# Designing a minibinder against a lasso peptide biosynthesis B2 protein

The target is the lasso peptide biosynthesis B2 protein from Alphaproteobacteria.

Target sequence: MRASQVLEMLPFRWHLWIVARYLPVLAKRSPLKRLLDFATPARTVPAYEALSAEVILQAVTEVTARPLRMRGRRCLREGLLAFRFLSLAGYRPVLHFGLLPDTARSDHPRAHCWVDLDGRTVLNPATVRTVELFSYNGQGVGSAPEGLRFEDADA

Starting binder: QEEEDDFEFYLDHRSLLDFLALSVAAMEQALKRSKKSDSDPVLKEAKRLIKLLKELLKKDKKEDKEESEELDKQLLSLFRPLVRYKEKLAQ

Predicted structure:
């Protein structure tokens, strides 16, 4: 919390850059629940509230595109970053986690992570069939009983 | 060497447990809010899956290393029924 409070005093791009470099280290040592807690800010940052969601999402994809420091699990890292910074800016993103059903029998099931804002997928839309297992809104996990998330499946 | 997939990631052992525990919590939340009849087959399957997953997650907390490999196989085997359940909800 105190380290998070110091980071929140920084300009948006410095804060994003620092967290993006720290996140792979944290992900290596932490269960998913802790990563979700880290991505969940306690409050908004008024200086970030002027940022559009498009600017935030673009900055997140640019930071995760750097191959030297952002290797592995790109959709998860992008999802966590987008969730954190959209939340800090006062948006209400939802982070979704699903399985690729063709991998459900394998020794190594494969998962996908995407972000919705206002009922629309704004980051990492599924390009293959993906079955949602749970979503996270910052306060708890949920499950949409109505459905699978696919790029054009939800109205 | 890291990953080549921008779209997906593998669930290692630690992530598998977290994924299943969070999925159970999400299913329990959905059941609390459900207005469907107790006789609904989808609701019955949800309750069955929750019970099985919780029993396996309990075993993981208690188990010695020898039983851990068998527990991992049991946990992995529950992803397919879980996926089928979610697919039936979509119909």
């Amino acid at each position: 919390m105190r380290a998070s409070q110091v980071l929140e005093m920084l300009p948006f791009r410095w804060h994003l850059w620092i967290v993006a470099r720290y996140l792979p280290v944290l992900a290596k040592r932490s269960p998913l629940k802790r990563l979700l807690d880290f991505a969940t800010p306690a409050r908004t940052v008024p200086a970030y509230e002027a940022l559009s969601a498009e600017v935030i999402l673009q900055a997140v994809t640019e930071v995760t595109a750097r191959p030297l420091r952002m290797r592995g699990r790109r959709c998860l890292r992008e999802g966590l970053l987008a969730f954190r910074f959209l939340s800090l800016a006062g948006y209400r993103p939802v982070l979704h986690f699903g399985l690729l059903p063709d991998t459900a029998r394998s020794d190594h099931p494969r998962a996908h992570c995407w972000v919705d804002l206002d009922g629309r997928t704004v980051l990492n839309p599924a390009t293959v069939r993906t079955v949602e297992l749970f979503s996270y809104n910052g306060q708890g996990v949920g499950s949409a009983p109505e459905g699978l998330r696919f790029e054009d499946a939800d109205a | 060497q890291e990953e080549e997939d921008d779209f997906e990631f593998y669930l290692d052992h630690r992530s598998l447990l977290d994924f299943l525990a969070l999925s159970v919590a999400a299913m329990e939340q959905a059941l609390k809010r459900s207005k469907k009849s107790d006789s609904d087959p989808v609701l019955k399957e949800a309750k069955r899956l929750i019970k099985l997953l919780k029993e396996l997650l309990k075993k993981d907390k208690k188990e010695d290393k020898e039983e851990s490999e068998e527990l991992d196989k049991q946990l992995l085997s529950l992803f397919r029924p879980l996926v089928r359940y979610k697919e039936k909800l979509a119909q």

All structures and binding effects described here are computed predictions rather than experimental measurements.

1. The first step mutates the binder with Ala26→Trp and Glu87→Gln. Ala26, in helix 1, rests against target Phe134, Val141 and Gly142, while Glu87, in helix 3, touches target Val131 and forms a salt bridge with Arg129. Predicted affinity falls, so the starting binder remains the parent sequence. Trp26 keeps only the Phe134 contact and Gln87 loses the salt bridge; either excess bulk or the missing charge could be responsible.

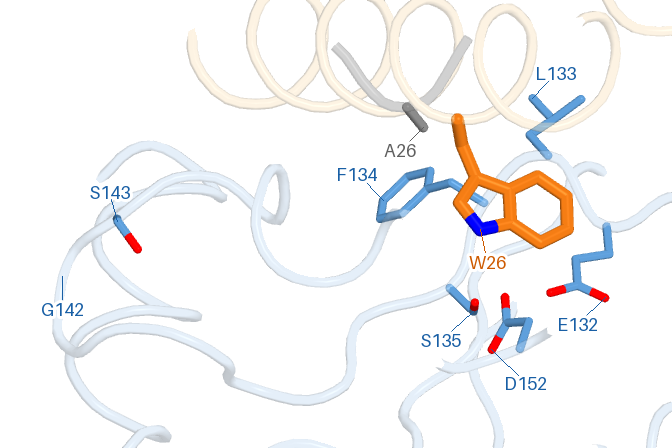
Ala26→Trp near target Phe134 and Gly142, with the old side chain gray, the new one orange and target residues blue. In every panel, a dashed line is a polar contact in that particular model; the text follows the consensus of the predictions, so the two can differ.

2. Asp5→Glu lengthens a residue in the binder's N-terminal loop that grazes target Arg110. Predicted affinity hardly moves, and the mutation is dropped. Glu5 brushes target Arg74 instead, suggesting that neither acid finds a firm partner in this pose.

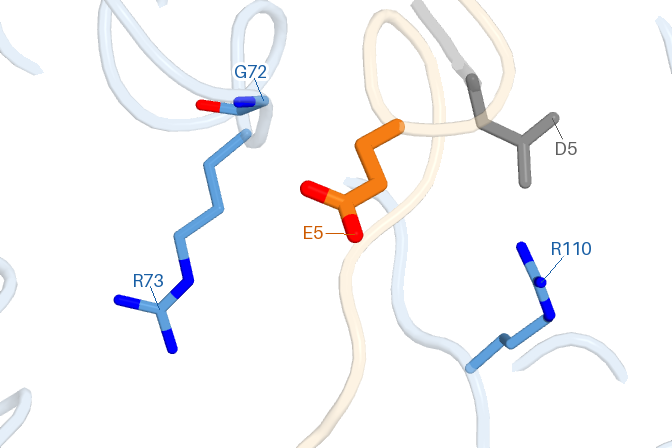
Asp5→Glu with target Gly72, Arg73 and Arg110.

3. Next door, Glu4→Asp shortens a side chain with no lasting target contact. Predicted affinity stays level and the parent sequence stands. Asp4 hydrogen-bonds to the backbone of target Gly72, but a bond from a presumably mobile tail may be worth little.

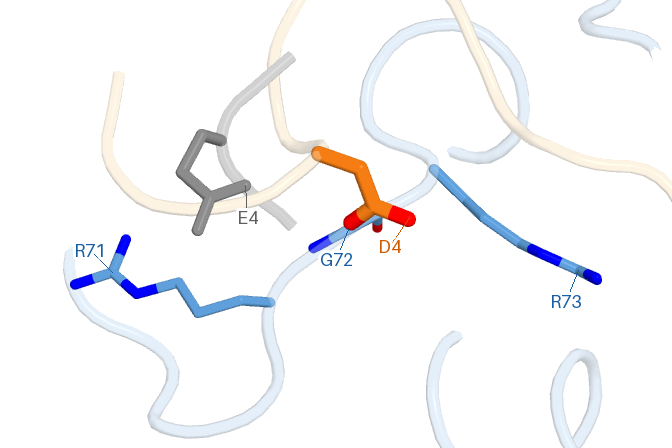
Glu4→Asp beside target Arg71, Gly72 and Arg73.

4. Glu8→Gln comes with Lys86→Leu. Glu8, in the loop, forms a salt bridge with target Arg110; Lys86, in helix 3, lies against target Val131 and Leu133 and hydrogen-bonds to Ser143 and the Leu133 backbone. The pair lowers predicted affinity and is discarded. Gln8 reaches target Leu100 but trades its salt bridge for a hydrogen bond, while Leu86 only touches Leu133. Lost polar interactions at either site are a plausible cause.

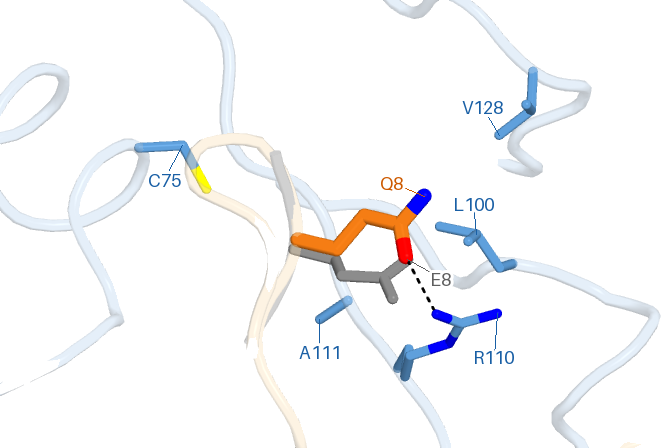
Glu8→Gln with target Leu100 and Arg110.

5. This step combines Ala26→Leu, facing target Phe134, Val141 and Gly142, with Leu89→Met, where helix 3 skims target Glu146. Predicted affinity falls sharply, and neither is kept. Met89 has no stable contact, and Leu26, like the tryptophan, retains only Phe134. That hints at a site too shallow for large side chains, though position 26 has not been changed alone.

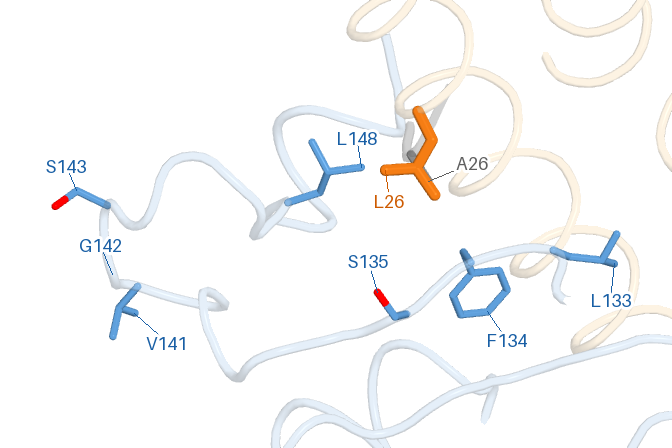
Ala26→Leu against target Phe134, Val141 and Gly142.

6. Asp18→Glu extends a helix 1 residue that contacts target Pro31 and Leu32 and hydrogen-bonds to the Leu32 backbone. Predicted affinity drops, so Asp18 stays. Glutamate preserves the hydrogen bond but loses the packing against Leu32; the shorter acid probably allows a closer fit.

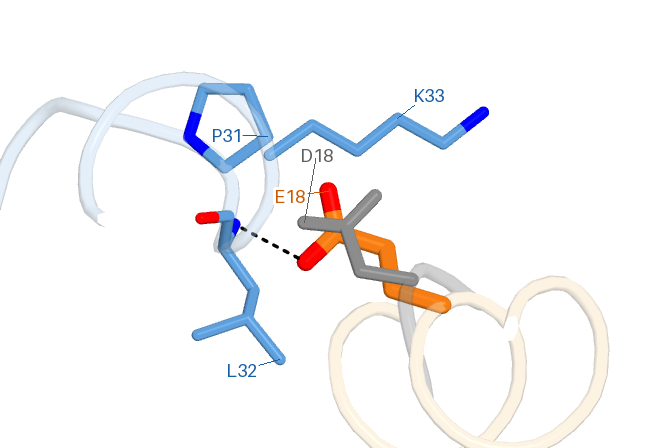
Asp18→Glu near target Pro31, Leu32 and Lys33.

7. Leu82→Met and Glu87→Ile both lie in helix 3, where Leu82 meets target Leu133 and Glu87 meets target Arg129 and Val131. Predicted affinity falls and the pair is set aside. Met82 still reaches Leu133, but Ile87 loses both partners. The broken salt bridge is a suspect, as in step 1, although methionine may share the blame.

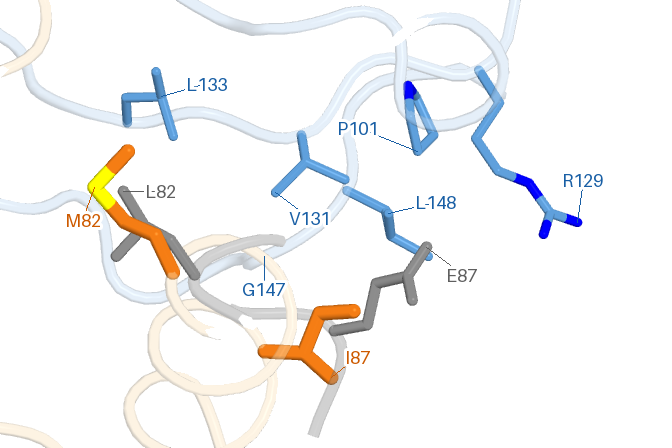
Leu82→Met and Glu87→Ile with target Arg129, Val131 and Leu133.

8. Phe79→Lys replaces a helix 3 ring that sits on target Leu99, Pro109 and Leu133. The fall in predicted affinity is large, and Phe79 is retained. The variant cannot be placed reliably on the target, most likely because a charged side chain is a poor cover for this hydrophobic patch.

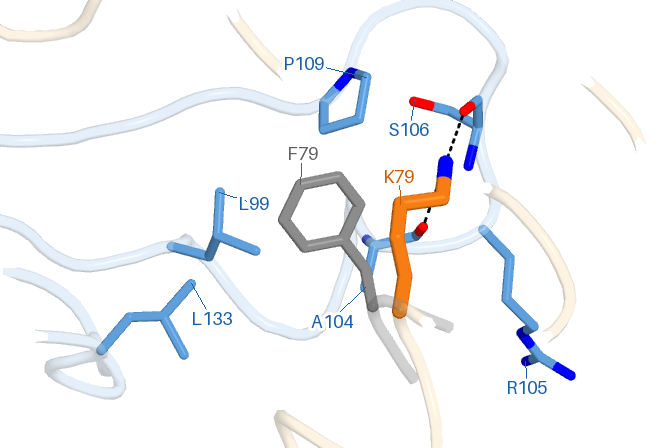
Phe79→Lys among target Leu99, Pro109 and Leu133.

9. Ala25→Trp is paired with Arg80→Gln. Ala25, in helix 1, just reaches target Val141, and Arg80, in helix 3, lies against the similarly charged target Arg105. Predicted affinity is essentially unchanged, so the parent sequence stays. The binder shifts, with Trp25 against target Val141 and Leu148 and Gln80 still on Arg105. Any gain from packing or reduced repulsion may be offset by contacts lost at binder Phe7 and Ala26.

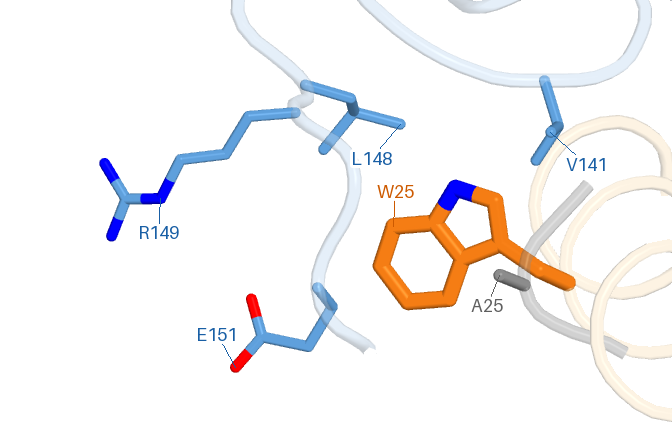
Ala25→Trp beside target Val141 and Leu148.

10. Leu82→Thr and Leu89→Asn put polar residues where helix 3 contacts target Leu133 and grazes Glu146. Predicted affinity falls steeply, and both are rejected. No dependable pose emerges, so contacts cannot explain the result. Both replacements are less hydrophobic and less helix-friendly than leucine, which could unsettle the helix.

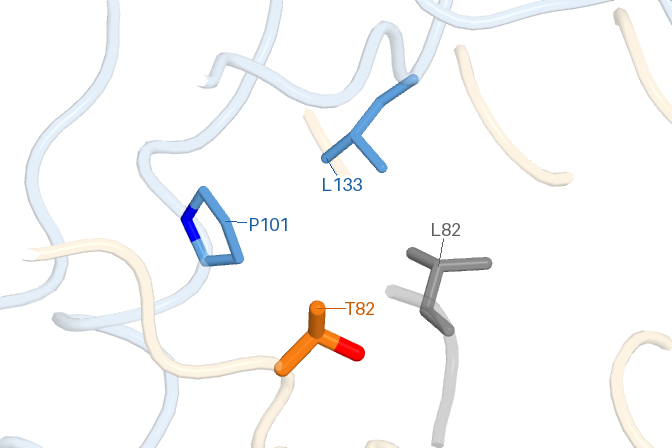
Leu82→Thr, laid onto the earlier design's pose, with target Pro101 and Leu133.

11. Leu82→Ala, alone, trims the side chain touching target Leu133. Predicted affinity falls a long way, and leucine stays. Ala82 loses the contact, the binder moves, and its distant Asp6 gives up a salt bridge with target Arg74. Since alanine suits helices, missing hydrophobic bulk is the likelier cause, whether at the interface or within the binder.

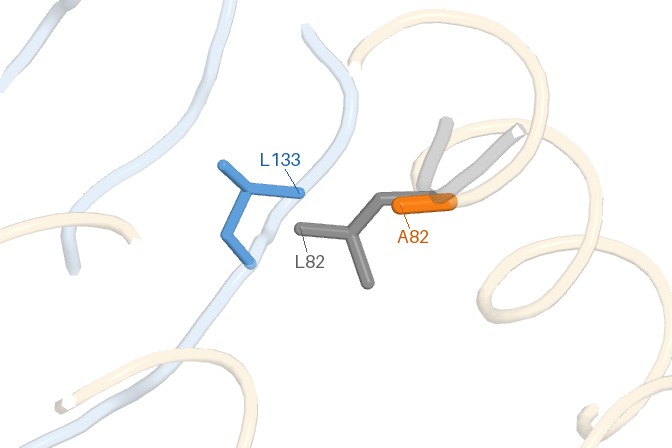
Leu82→Ala next to target Leu133.

12. Leu31→Ala shrinks a helix 1 residue that has no consistent target contact. Predicted affinity rises, and this becomes the parent sequence. Ala31 does not engage the target either, but the pose changes: binder Ser15 and Lys86 hydrogen-bond to the backbones of target Leu32 and Glu132, respectively, and binder Met27 reaches target Leu133. Binder Asp6 lets go of target Arg74. The benefit looks indirect, perhaps from the helices settling differently.

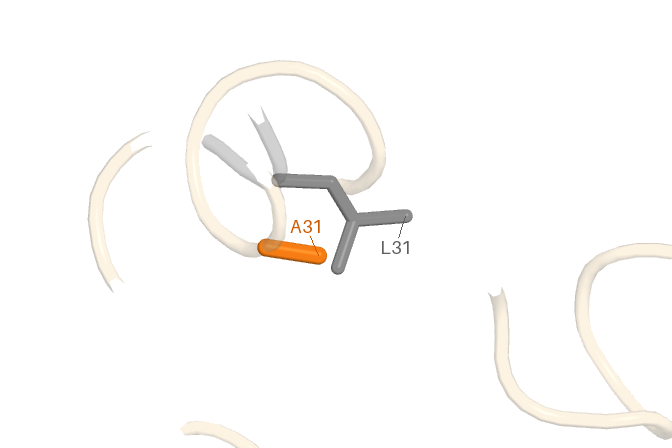
Leu31→Ala, with no target residue close enough to draw.

13. Glu8→Leu is combined with Leu89→Met. Glu8 now touches target His108 and forms its salt bridge with Arg110, while Leu89 has no regular partner on the target. Predicted affinity rises, and both mutations join the parent sequence. Met89 stays out of the interface, but Leu8 settles on target Pro109 and Ala111 and the loop rearranges. Binder Phe9 moves to target His108, leaving binder Phe7 in its former pocket around target Arg73, Cys75 and Leu76. This new register may explain the gain, though the step does not separate the mutations.

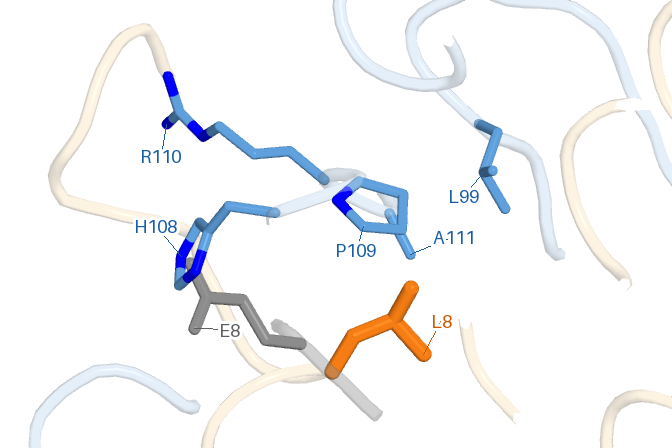
Glu8→Leu with target Pro109, Arg110 and Ala111.

14. Leu8→Glu and Phe9→Met alter the leucine on target Pro109 and Ala111 and the ring on target His108. Together they lower predicted affinity and are not kept. Glu8 returns to target Arg110, and Met9 takes the pocket as binder Phe7 leaves target Arg73 and Leu76. The loop seems to slip back toward its earlier, apparently less favorable register.

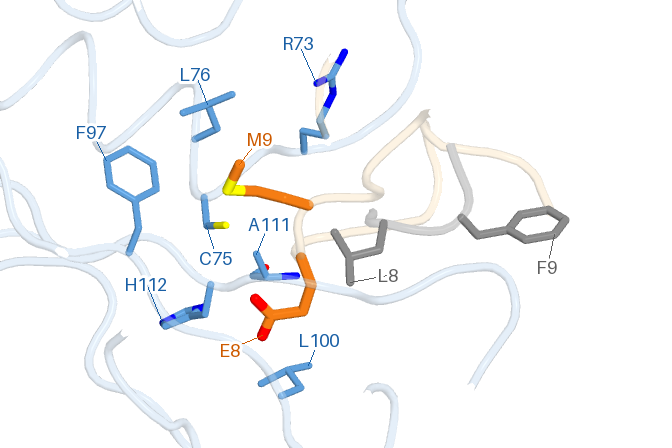
Leu8→Glu and Phe9→Met near target Arg73, Leu76 and His112, with the old binder laid onto the new pose.

15. Phe7→Gly accompanies Leu8→Glu. Phe7 fills the pocket of target Arg73, Cys75, Leu76, Phe97, Ala111 and His112, and Leu8 covers target Pro109 and Ala111. Predicted affinity falls sharply, leaving the parent sequence in place. Gly7 makes only a backbone hydrogen bond to His112, Glu8 pairs with target Arg110, and binder Phe9 re-enters the pocket. The lost ring and a floppier backbone may be why this costs more than step 14.

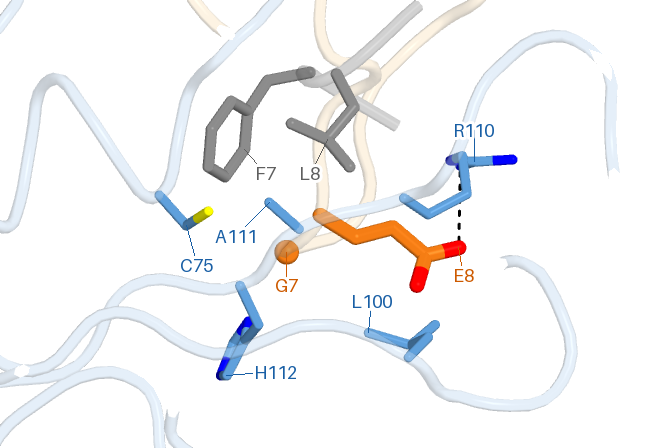
Phe7→Gly and Leu8→Glu near target Leu100, Arg110 and His112, with the old binder laid onto the new pose.

16. Phe9→Met, by itself, replaces the ring on target His108. Predicted affinity holds steady, and the mutation is not adopted. Met9 makes the same contact, so aromaticity seems unnecessary here. By comparison, the fall in step 14 points to Leu8→Glu.

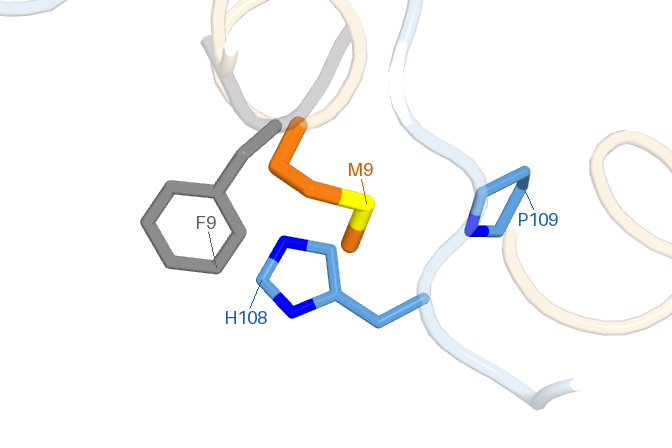
Phe9→Met beside target His108 and Pro109.

17. Glu87→Leu changes a residue that, in this parent sequence, touches target Val131 without bridging to Arg129. There is no appreciable change in predicted affinity, so Glu87 remains. Leucine keeps the Val131 contact and is probably tolerated because there is no salt bridge left to lose.

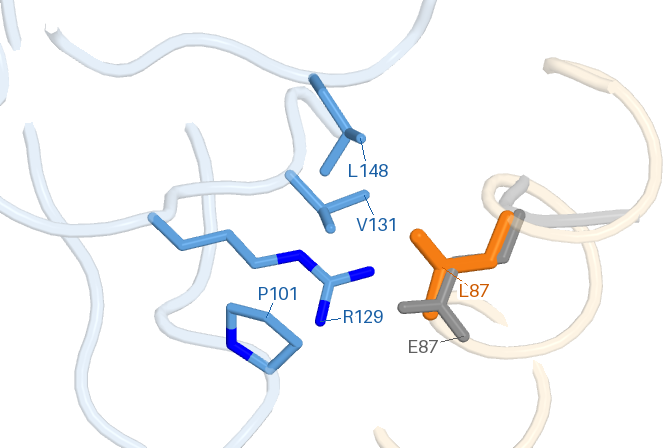
Glu87→Leu with target Arg129 and Val131.

The best design comes from step 13 and carries Glu8→Leu, Leu31→Ala and Leu89→Met. Its predicted affinity is far above that of the starting binder, and its interface is modelled with confidence.

Final binder: QEEEDDFLFYLDHRSLLDFLALSVAAMEQAAKRSKKSDSDPVLKEAKRLIKLLKELLKKDKKEDKEESEELDKQLLSLFRPLVRYKEKMAQ

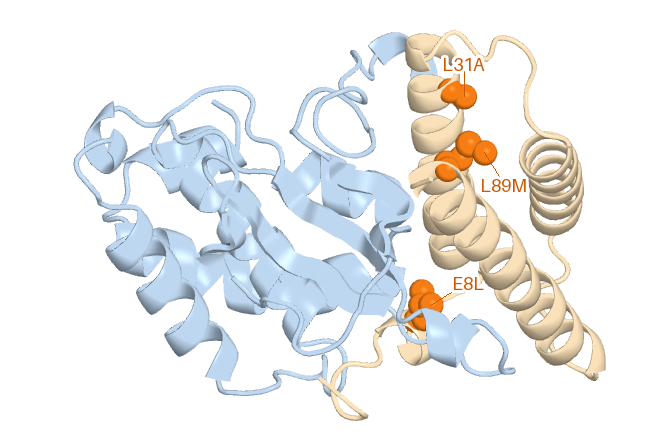
The final complex, with the target pale blue, the binder pale orange and side chains that differ from the start as orange spheres.

Against this target, the predictions favor a hydrophobic stretch in the binder's loop: Phe7 in the pocket around target Leu76 and Phe97, Leu8 on target Pro109 and Ala111, and phenylalanine or methionine at position 9 on target His108. In helix 1 they favor the short Asp18 against the backbone of target Leu32 and Lys33, probably a small residue at position 26, and alanine over leucine at position 31, outside the interface. Binder Phe19 and Leu22 cover target Phe134 in the model, although neither has been varied.

In helix 3, the predictions favor Phe79 on target Leu99 and Leu133, and a bulky hydrophobic residue at position 82, though Leu82 was tested only before the pose changed and has no firm target contact in the final model. They argue against lysine at position 79, alanine at position 82, and glutamate at position 8 or 18. Less certainly, since the evidence comes from paired mutations, they also discourage enlarging Ala26, removing the Phe7 ring, or giving up the hydrogen bonding of Lys86.